Substitutions in a nanobody against a DUF5678 protein

The target is a DUF5678 domain-containing protein from Adhaeribacter, possibly a single domain of it. Its binding site is a helical surface, with exposed hydrophobic side chains among polar ones, together with nearby loop residues. Nothing here has been tested at the bench: all structures and effects on binding are computed predictions.

Target sequence: MYDIEKDFVFFLENENNLKREYKDQYILIREQKVIEGFDSFFAAYKKGLELFAQDKLCIQHCDPRKKLSWINR

Starting nanobody: QVQLVETGGGLVQAGGSLRLSCVASGGLFLIYLVGWFRQAPGKERDFVAGIFISSGRTYYQDSVKGRFTISRDNAKNTVYLQMNSLKPEDTAVYYCKAFYRPRPGSPELDEVWGRGTLVTVSS

Predicted structure:
């Protein structure tokens, strides 16, 4: 079973480094690894559905002032 | 809209204890995750502890494990950080941060920071 909570914590623990590396990108995180950075939420979401065939996805916006995360039920 | 207010900071001697509170004005029901962060002078803001509101699952940075405890009280819309065995290196401004749904069913979470509360640990 996918443990999305660990991926949120991975982002929190590495937030400063990830924001520098992926500045202004949306990153798809799986199993405590960055899969890929994208220019939009929907690009990350579409790739996550393609790779994992589910909509329970950890997508983080690496914006220093505004941070958005996504989770589906 | 969710707003966060931290309280409980202050001056304490090494070995002492403090309890920080983070009160969520929009209530905890929209909140997915609350994290405590701290920023020492000249340092970046770093993760300290987190709690997932629905599961109650908690996470801690290694340097605070066994000394700090994060908890929640849904009736008071409050997340706590109990800090025991405080050390001078724990001196920092402590911030709470929430990931929350801006509306039910939102596909994206939003984030909000509190204003911070100063903790000073003297030797």
């Amino acid at each position: 079973m996918y443990d999305i909570e660990k991926d949120f914590v991975f982002f929190l623990e590495n937030e400063n480094n990830l924001k520098r590396e992926y500045k202004d990108q949306y990153i798809l995180i799986r199993e405590q690894k960055v899969i890929e950075g994208f220019d939009s939420f929907f690009a990350a979401y579409k790739k996550g559905l393609e790779l994992f065939a589910q909509d329970k996805l950890c997508i983080q916006h690496c914006d220093p002032r505004k941070k958005l995360s996504w989770i589906n039920r | 809209q969710v707003q966060l207010v931290e309280t409980g900071g202050g001056l304490v001697q090494a070995g002492g204890s403090l309890r920080l509170s983070c009160v969520a004005s929009g209530g905890l029901f929209l909140i997915y995750l609350v994290g405590w962060f701290r920023q020492a002078p000249g340092k970046e803001r770093d993760f300290v502890a987190g709690i997932f509101i629905s599961s109650g699952r908690t996470y801690y940075q290694d340097s605070v494990k066994g000394r700090f405890t994060i908890s929640r009280d849904n009736a008071k819309n409050t997340v706590y950080l109990q800090m025991n065995s405080l050390k001078p290196e724990d001196t920092a401004v402590y911030y709470c941060k929430a990931f929350y749904r801006p509306r039910p069913g939102s596909p994206e979470l939003d984030e909000v920071w509190g204003r911070g509360t100063l903790v000073t640990v003297s030797s």

Numbering runs sequentially along each chain rather than by an antibody scheme. Every substitution is in the binder, and each variant is compared with the template, the best design so far.

1. Problem: What does S55K do in CDR2 of the starting nanobody? Solution: It brings a large predicted loss. Binder Ser55 hydrogen bonds to target Glu5, whereas the lysine variant cannot be placed reliably on the target. Lysine might seem a natural partner for glutamate, but its much greater length may not suit a spacing that fits a short hydroxyl side chain.

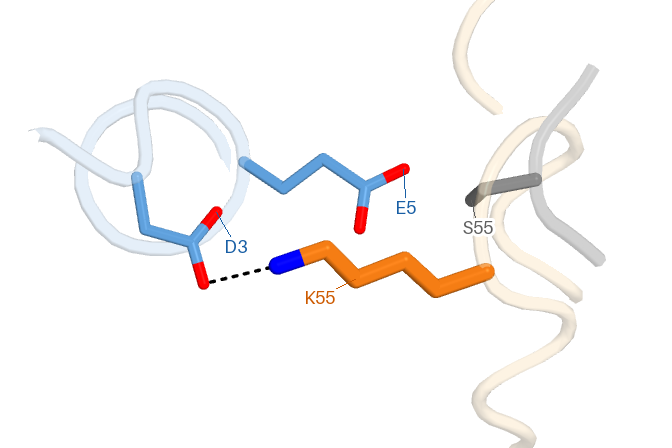
S55K is shown near target Asp3 and Glu5, with the old side chain gray, the new one orange and target residues blue. The close-ups each come from a single predicted structure, whose polar contacts are dashed; the text follows the consensus of the predictions, so the two can differ.

2. Problem: What if S55K is combined with Y59R, also in CDR2? Solution: Predicted affinity again falls steeply. In the template, binder Ser55 bonds to target Glu5 and binder Tyr59 rests against target Val9; the variant has no dependable binding geometry. Arginine offers a valine less flat surface than tyrosine does, but S55K is already damaging alone, so the effect of Y59R remains unknown.

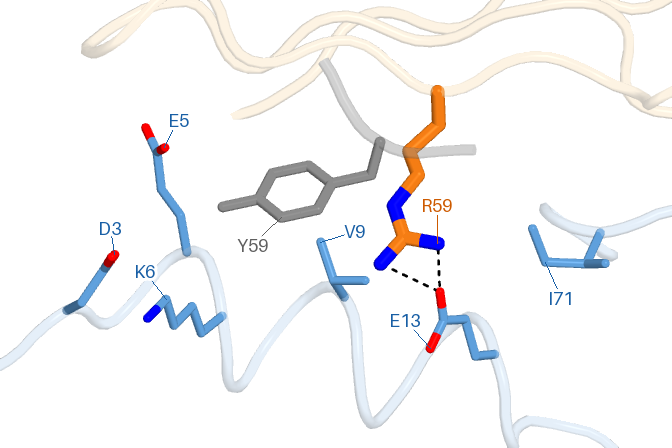
Y59R is shown with target Asp3, Glu5, Lys6, Val9, Glu13 and Ile71.

3. Problem: How does F52I in CDR2 fare? Solution: It is far inferior by the score. Binder Phe52 lies across target Glu5, Phe8 and Val9, and with isoleucine the model finds no convincing complex. Hydrophobicity alone appears insufficient, perhaps because a smaller, branched side chain cannot span this stretch of helix.

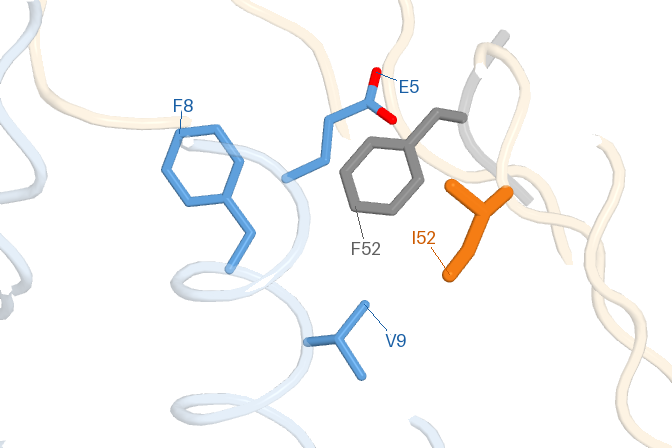
F52I is shown with target Glu5, Phe8 and Val9.

4. Problem: What follows from D110A in CDR3? Solution: Predicted affinity decreases. Binder Asp110 only grazes target Lys66, and alanine makes no lasting contact, yet the nanobody shifts. Its framework residues Phe37 and Phe47 gain contact with target Trp70, and Phe47 also reaches target Ile71. Meanwhile binder Glu44 loses its contact with target Asn16 and its salt bridge to target Arg20, and the backbone of binder Arg45 loses its hydrogen bond to Asn16. The new hydrophobic contacts apparently do not repay the polar ones.

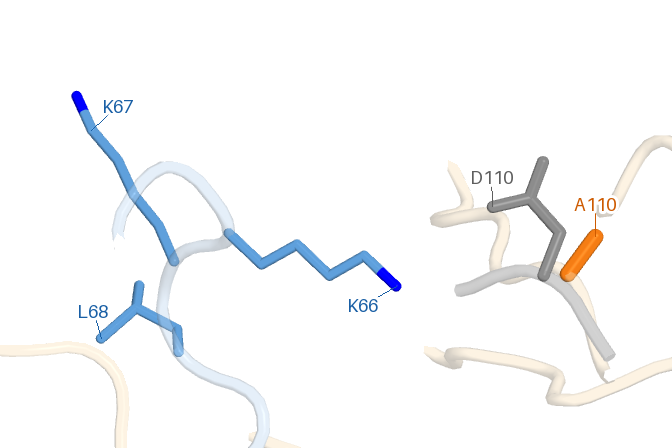
D110A is shown with target Lys66, Lys67 and Leu68.

5. Problem: What is the effect of R101M in CDR3? Solution: It is predicted to impair binding severely. Binder Arg101 has no persistent contact with the target, yet the methionine variant yields no trustworthy complex. The contacts do not explain this, though arginine might help shape the loop.

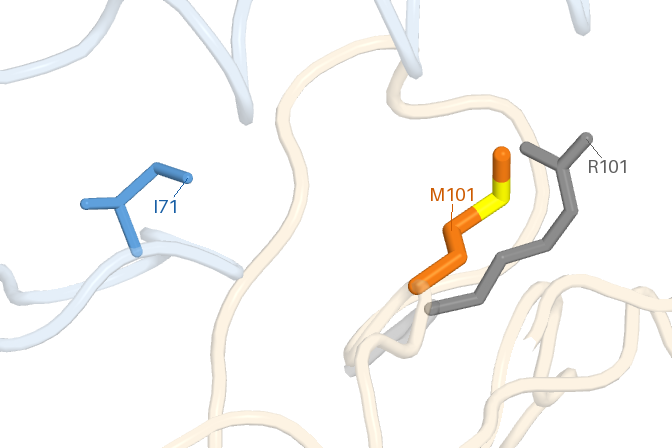
R101M is shown with target Ile71.

6. Problem: What happens with L33I in CDR1 and P107E in CDR3? Solution: The result is a large predicted loss. In the template, binder Leu33 leans on target Phe8 and binder Pro107 brushes target Phe41; the variant's placement is uncertain. Isoleucine branches closer to the backbone than leucine, and removing proline can loosen a loop, so either substitution could be responsible.

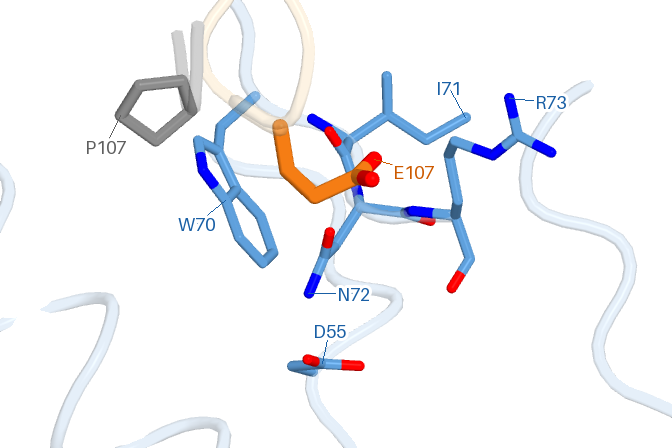
P107E is shown with target Asp55, Trp70, Ile71, Asn72 and Arg73, the variant overlaid on the earlier design's pose.

7. Problem: How does D110Q in CDR3 compare with the template? Solution: Predicted affinity decreases sharply. Binder Asp110 has only its marginal contact with target Lys66, but with glutamine no reliable arrangement emerges. Like alanine, glutamine removes a negative charge near a lysine-bearing target loop, although so faint a contact hardly accounts for the result.

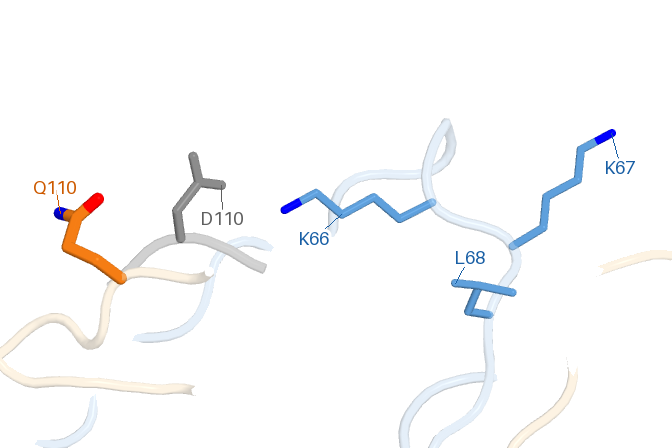
D110Q is shown with target Lys66, Lys67 and Leu68.

8. Problem: What do I31V and L33F do together in CDR1? Solution: They give a predicted gain, and this variant becomes the template. Binder Leu33 reaches only target Phe8, whereas Phe33 also meets target Leu12; neither residue at binder position 31 makes steady contact. The nanobody shifts, bringing its Phe37 against target Ser69, letting its Lys97 hydrogen bond to that serine, and placing its Arg45 near the like charge of target Lys67. The links from binder Glu44 and Arg45 to target Asn16, and from Glu44 to target Arg20, are lost. Broader hydrophobic coverage by the ring is a plausible cause of the gain, but the substitutions are not tested separately.

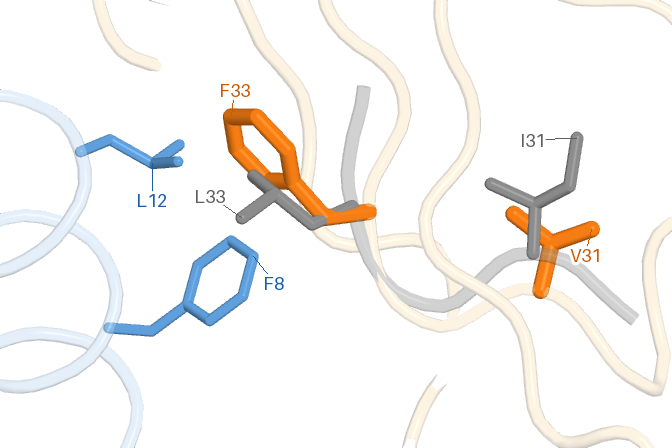
L33F and I31V are shown with target Phe8 and Leu12.

9. Problem: What comes of F29S in CDR1 with F99H in CDR3? Solution: The pair is inferior by the score. Binder position 29 stays clear of the target with either residue. Binder Phe99 covers target Phe8 and Leu12, while His99 keeps only Phe8, and the nanobody binds in a different orientation. A more polar ring may suit this hydrophobic patch less well, though F29S could also contribute.

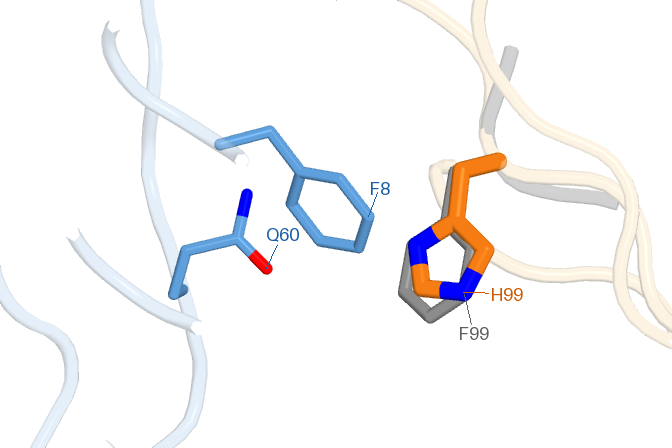
F99H is shown with target Phe8 and Gln60, the old binder overlaid on the new pose.

10. Problem: How do F52Y and R57N in CDR2 affect the complex? Solution: They are predicted to impair binding greatly. Binder Tyr52 keeps the contacts of Phe52 with target Glu5 and Phe8 and adds a hydrogen bond to the Glu5 backbone, but loses target Val9. Binder Arg57 forms salt bridges with target Asp3 and Glu5, whereas Asn57 only hydrogen bonds to Glu5. As the nanobody shifts, its Phe33 picks up Val9, its Phe37 and Lys97 leave target Ser69, and its Arg45 moves away from target Lys67. Neutral hydrogen bonds may be a poor exchange for charge pairing, but the blame cannot be divided.

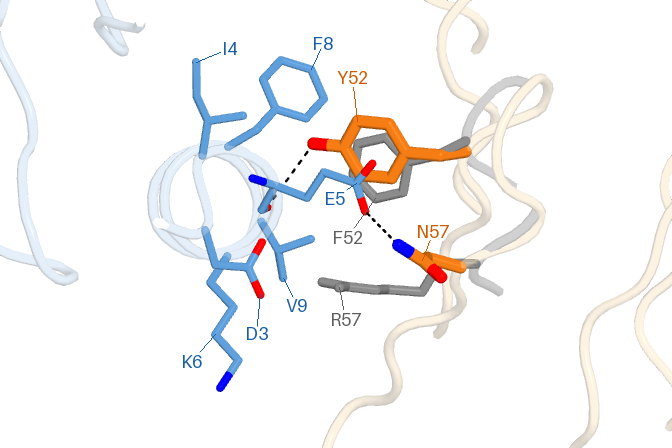
F52Y and R57N are shown with target Asp3, Ile4, Glu5, Lys6, Phe8 and Val9.

11. Problem: What about F33K in CDR1 with P107F in CDR3? Solution: Predicted affinity drops a long way. In the template, binder Phe33 sits against target Phe8 and Leu12, and binder Pro107 against target Phe41; the variant has no well-defined position. Burying a lysine charge on a hydrophobic patch would be costly, and losing the proline may also matter.

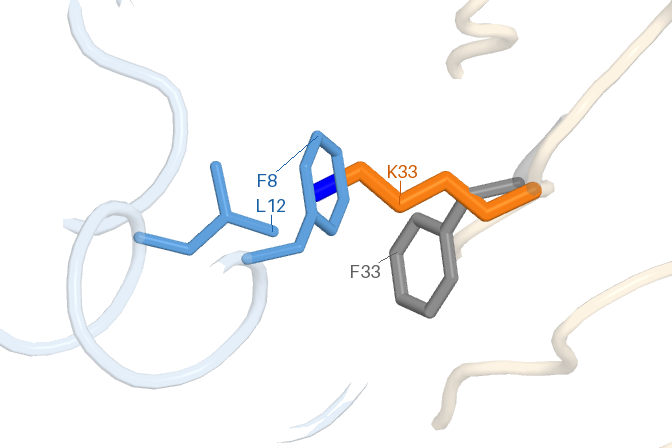
F33K is shown with target Phe8 and Leu12, the variant overlaid on the earlier design's pose.

12. Problem: What does F33W in CDR1 do on its own? Solution: It causes a large predicted loss. Binder Trp33 retains target Phe8 but gives up target Leu12. The nanobody shifts, breaking the hydrogen bond from its Lys97 to target Ser69 and separating its Arg45 from target Lys67. The larger ring system seems unable to settle where phenylalanine fits.

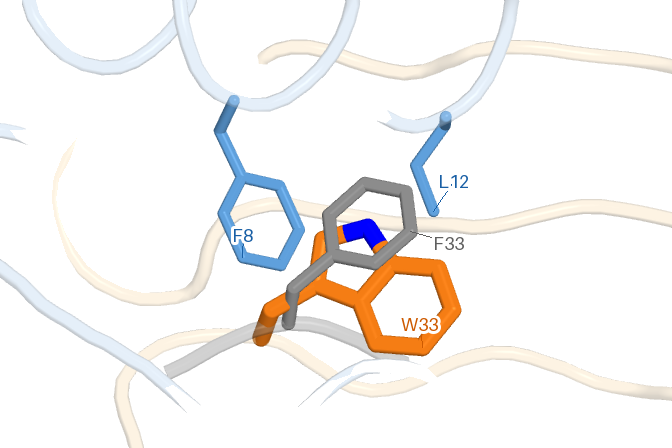
F33W is shown with target Phe8 and Leu12.

13. Problem: How does S54D in CDR2 turn out? Solution: Predicted affinity increases, and the substitution joins I31V and L33F in the template. Neither Ser54 nor Asp54 of the binder touches the target consistently, although the nanobody's position shifts. No direct contact explains the gain; an effect on the shape of CDR2 is one possibility.

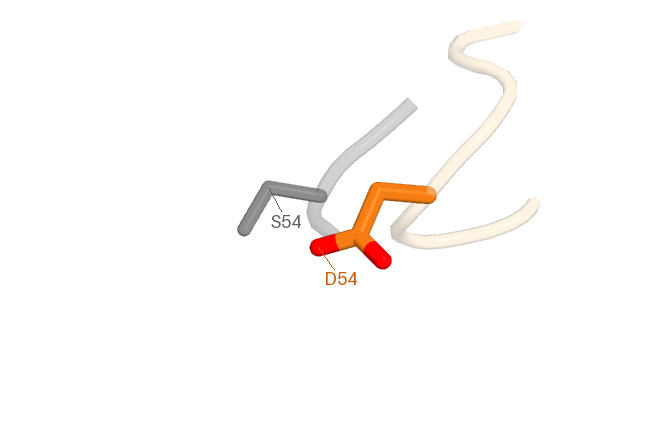
S54D is shown with no target residue close enough to be drawn.

14. Problem: What does F99H in CDR3 do alone in this template? Solution: It is predicted to impair binding. As in variant 9, binder His99 keeps target Phe8, loses the contact of Phe99 with target Leu12, and accompanies a different binding orientation. This time the substitution is isolated, supporting the inference that the patch prefers a larger, nonpolar ring.

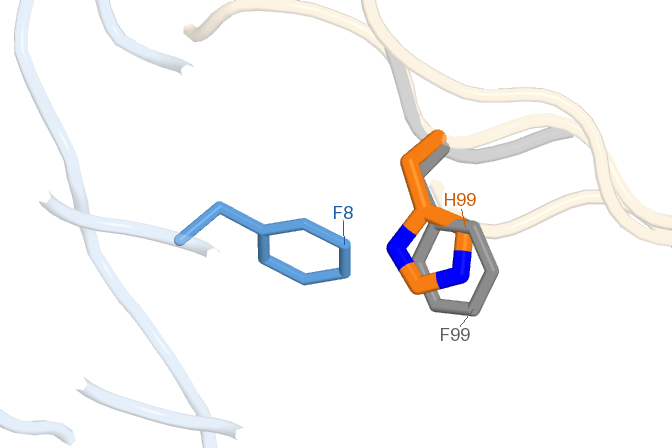
F99H is shown with target Phe8, the old binder overlaid on the new pose.

15. Problem: What results from F99L and D110E, both in CDR3? Solution: This variant is far inferior by the score. Binder Leu99, like histidine, holds target Phe8 but misses target Leu12, and binder Tyr32 also loses Phe8. At binder position 110, neither acid makes steady contact. Leucine may lack the necessary reach, but D110E could share responsibility.

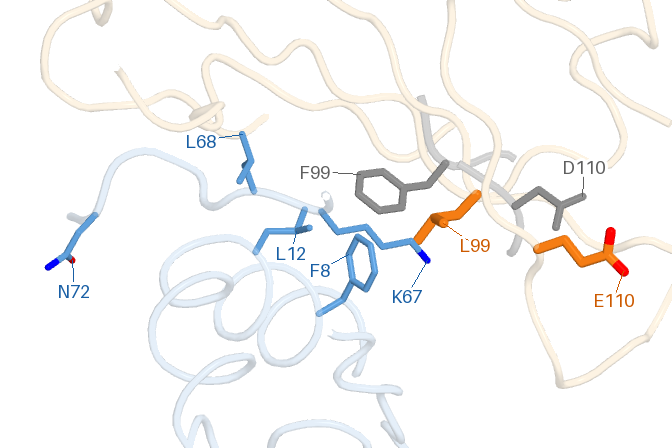
F99L and D110E are shown with target Phe8, Leu12, Lys67, Leu68 and Asn72.

16. Problem: What is the consequence of L109N in CDR3? Solution: There is a predicted loss. Binder Leu109 nestles against target Phe8, whereas Asn109 makes no stable contact and the nanobody adopts another orientation. Asparagine is similar in size, so its polarity is the likely drawback beside an aromatic ring.

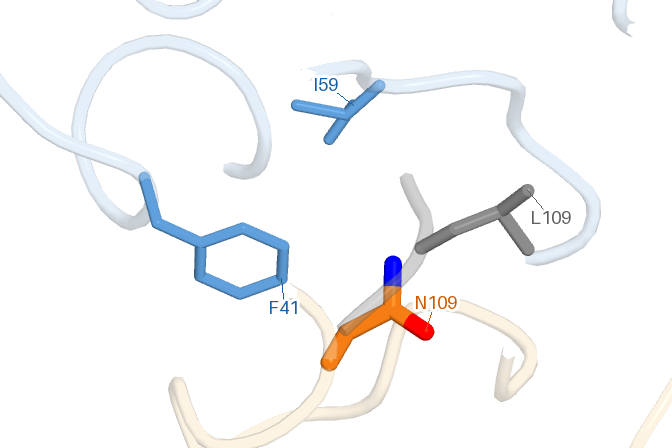
L109N is shown with target Phe41 and Ile59, the old binder overlaid on the new pose.

17. Problem: What do E108F and D110V do in CDR3? Solution: Predicted affinity is essentially unchanged, and the template stays. Binder Phe108 lies against target Trp70, as Glu108 does. Binder Val110 lightly touches target Lys67 and Leu68, where Asp110 has no steady partner. Negative charge at 110 is thus not always required, despite variants 4 and 7, though the template differs and these substitutions could offset each other.

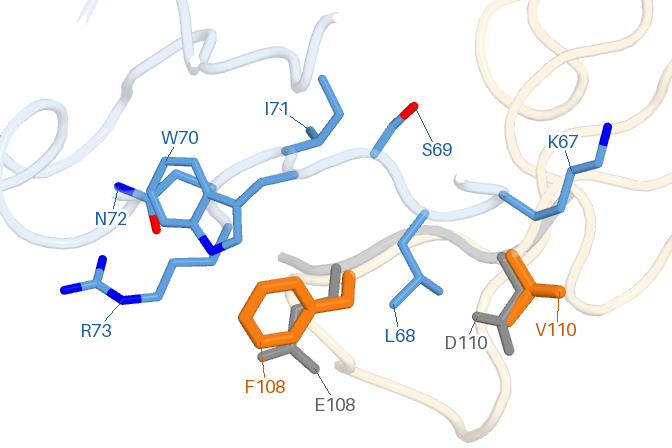
E108F and D110V are shown with target Lys67, Leu68, Ser69, Trp70, Ile71, Asn72 and Arg73.

18. Problem: How do Y32I and F33L in CDR1 fare? Solution: Together they bring a large predicted loss. In this template, binder Tyr32 contacts target Phe8, and binder Phe33 spans target Phe8, Val9 and Leu12. With both rings gone, the model cannot position the nanobody with confidence. The smaller side chains probably cover too little of the patch, but their separate effects are unknown.

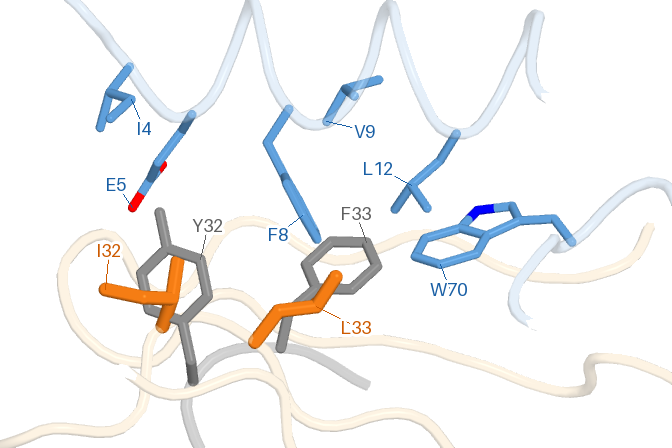
F33L and Y32I are shown with target Ile4, Glu5, Phe8, Val9, Leu12 and Trp70.

The best design overall is variant 13, carrying I31V, L33F and S54D. It is far superior to the starting nanobody by the score, and its interface is predicted with moderate confidence.

Final nanobody: QVQLVETGGGLVQAGGSLRLSCVASGGLFLVYFVGWFRQAPGKERDFVAGIFIDSGRTYYQDSVKGRFTISRDNAKNTVYLQMNSLKPEDTAVYYCKAFYRPRPGSPELDEVWGRGTLVTVSS

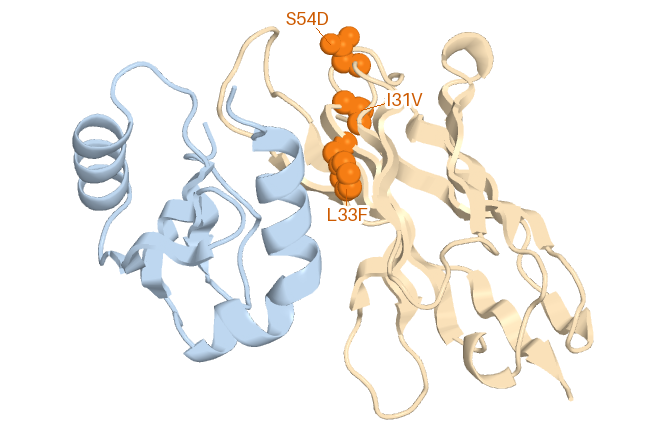
The whole final complex is shown with the target pale blue, the binder pale orange and the side chains that differ from the start as orange spheres.

What does this target want from a binder? Above all, the predictions favor close hydrophobic coverage of target Phe8, Val9 and Leu12. They favor phenylalanine at binder positions 33, 52 and 99 and a nonpolar side chain at 109, supported by binder Tyr32, Phe37, Phe47 and Tyr59. Fit appears to matter as much as hydrophobicity, since both Trp33 and Ile52 are strongly disfavored.

Around that core, the favored design meets target Glu5 with the small hydroxyl of binder Ser55, and target Asp3 and Glu5 with the positive charge of binder Arg57. Binder residues 44 to 46 again engage target Asn16, with Glu44 paired to target Arg20. Binder Pro107 and Glu108 rest against target Trp70, and binder Glu111 meets target Lys67 and the Leu68 backbone. Most of these outer contacts are not tested individually.

The predictions argue against polar side chains on the hydrophobic patch and against lysine at binder position 55. They also favor keeping binder Asp54 and Arg101 and treating Asp110 with caution, since loop residues with little or no target contact can still change predicted binding.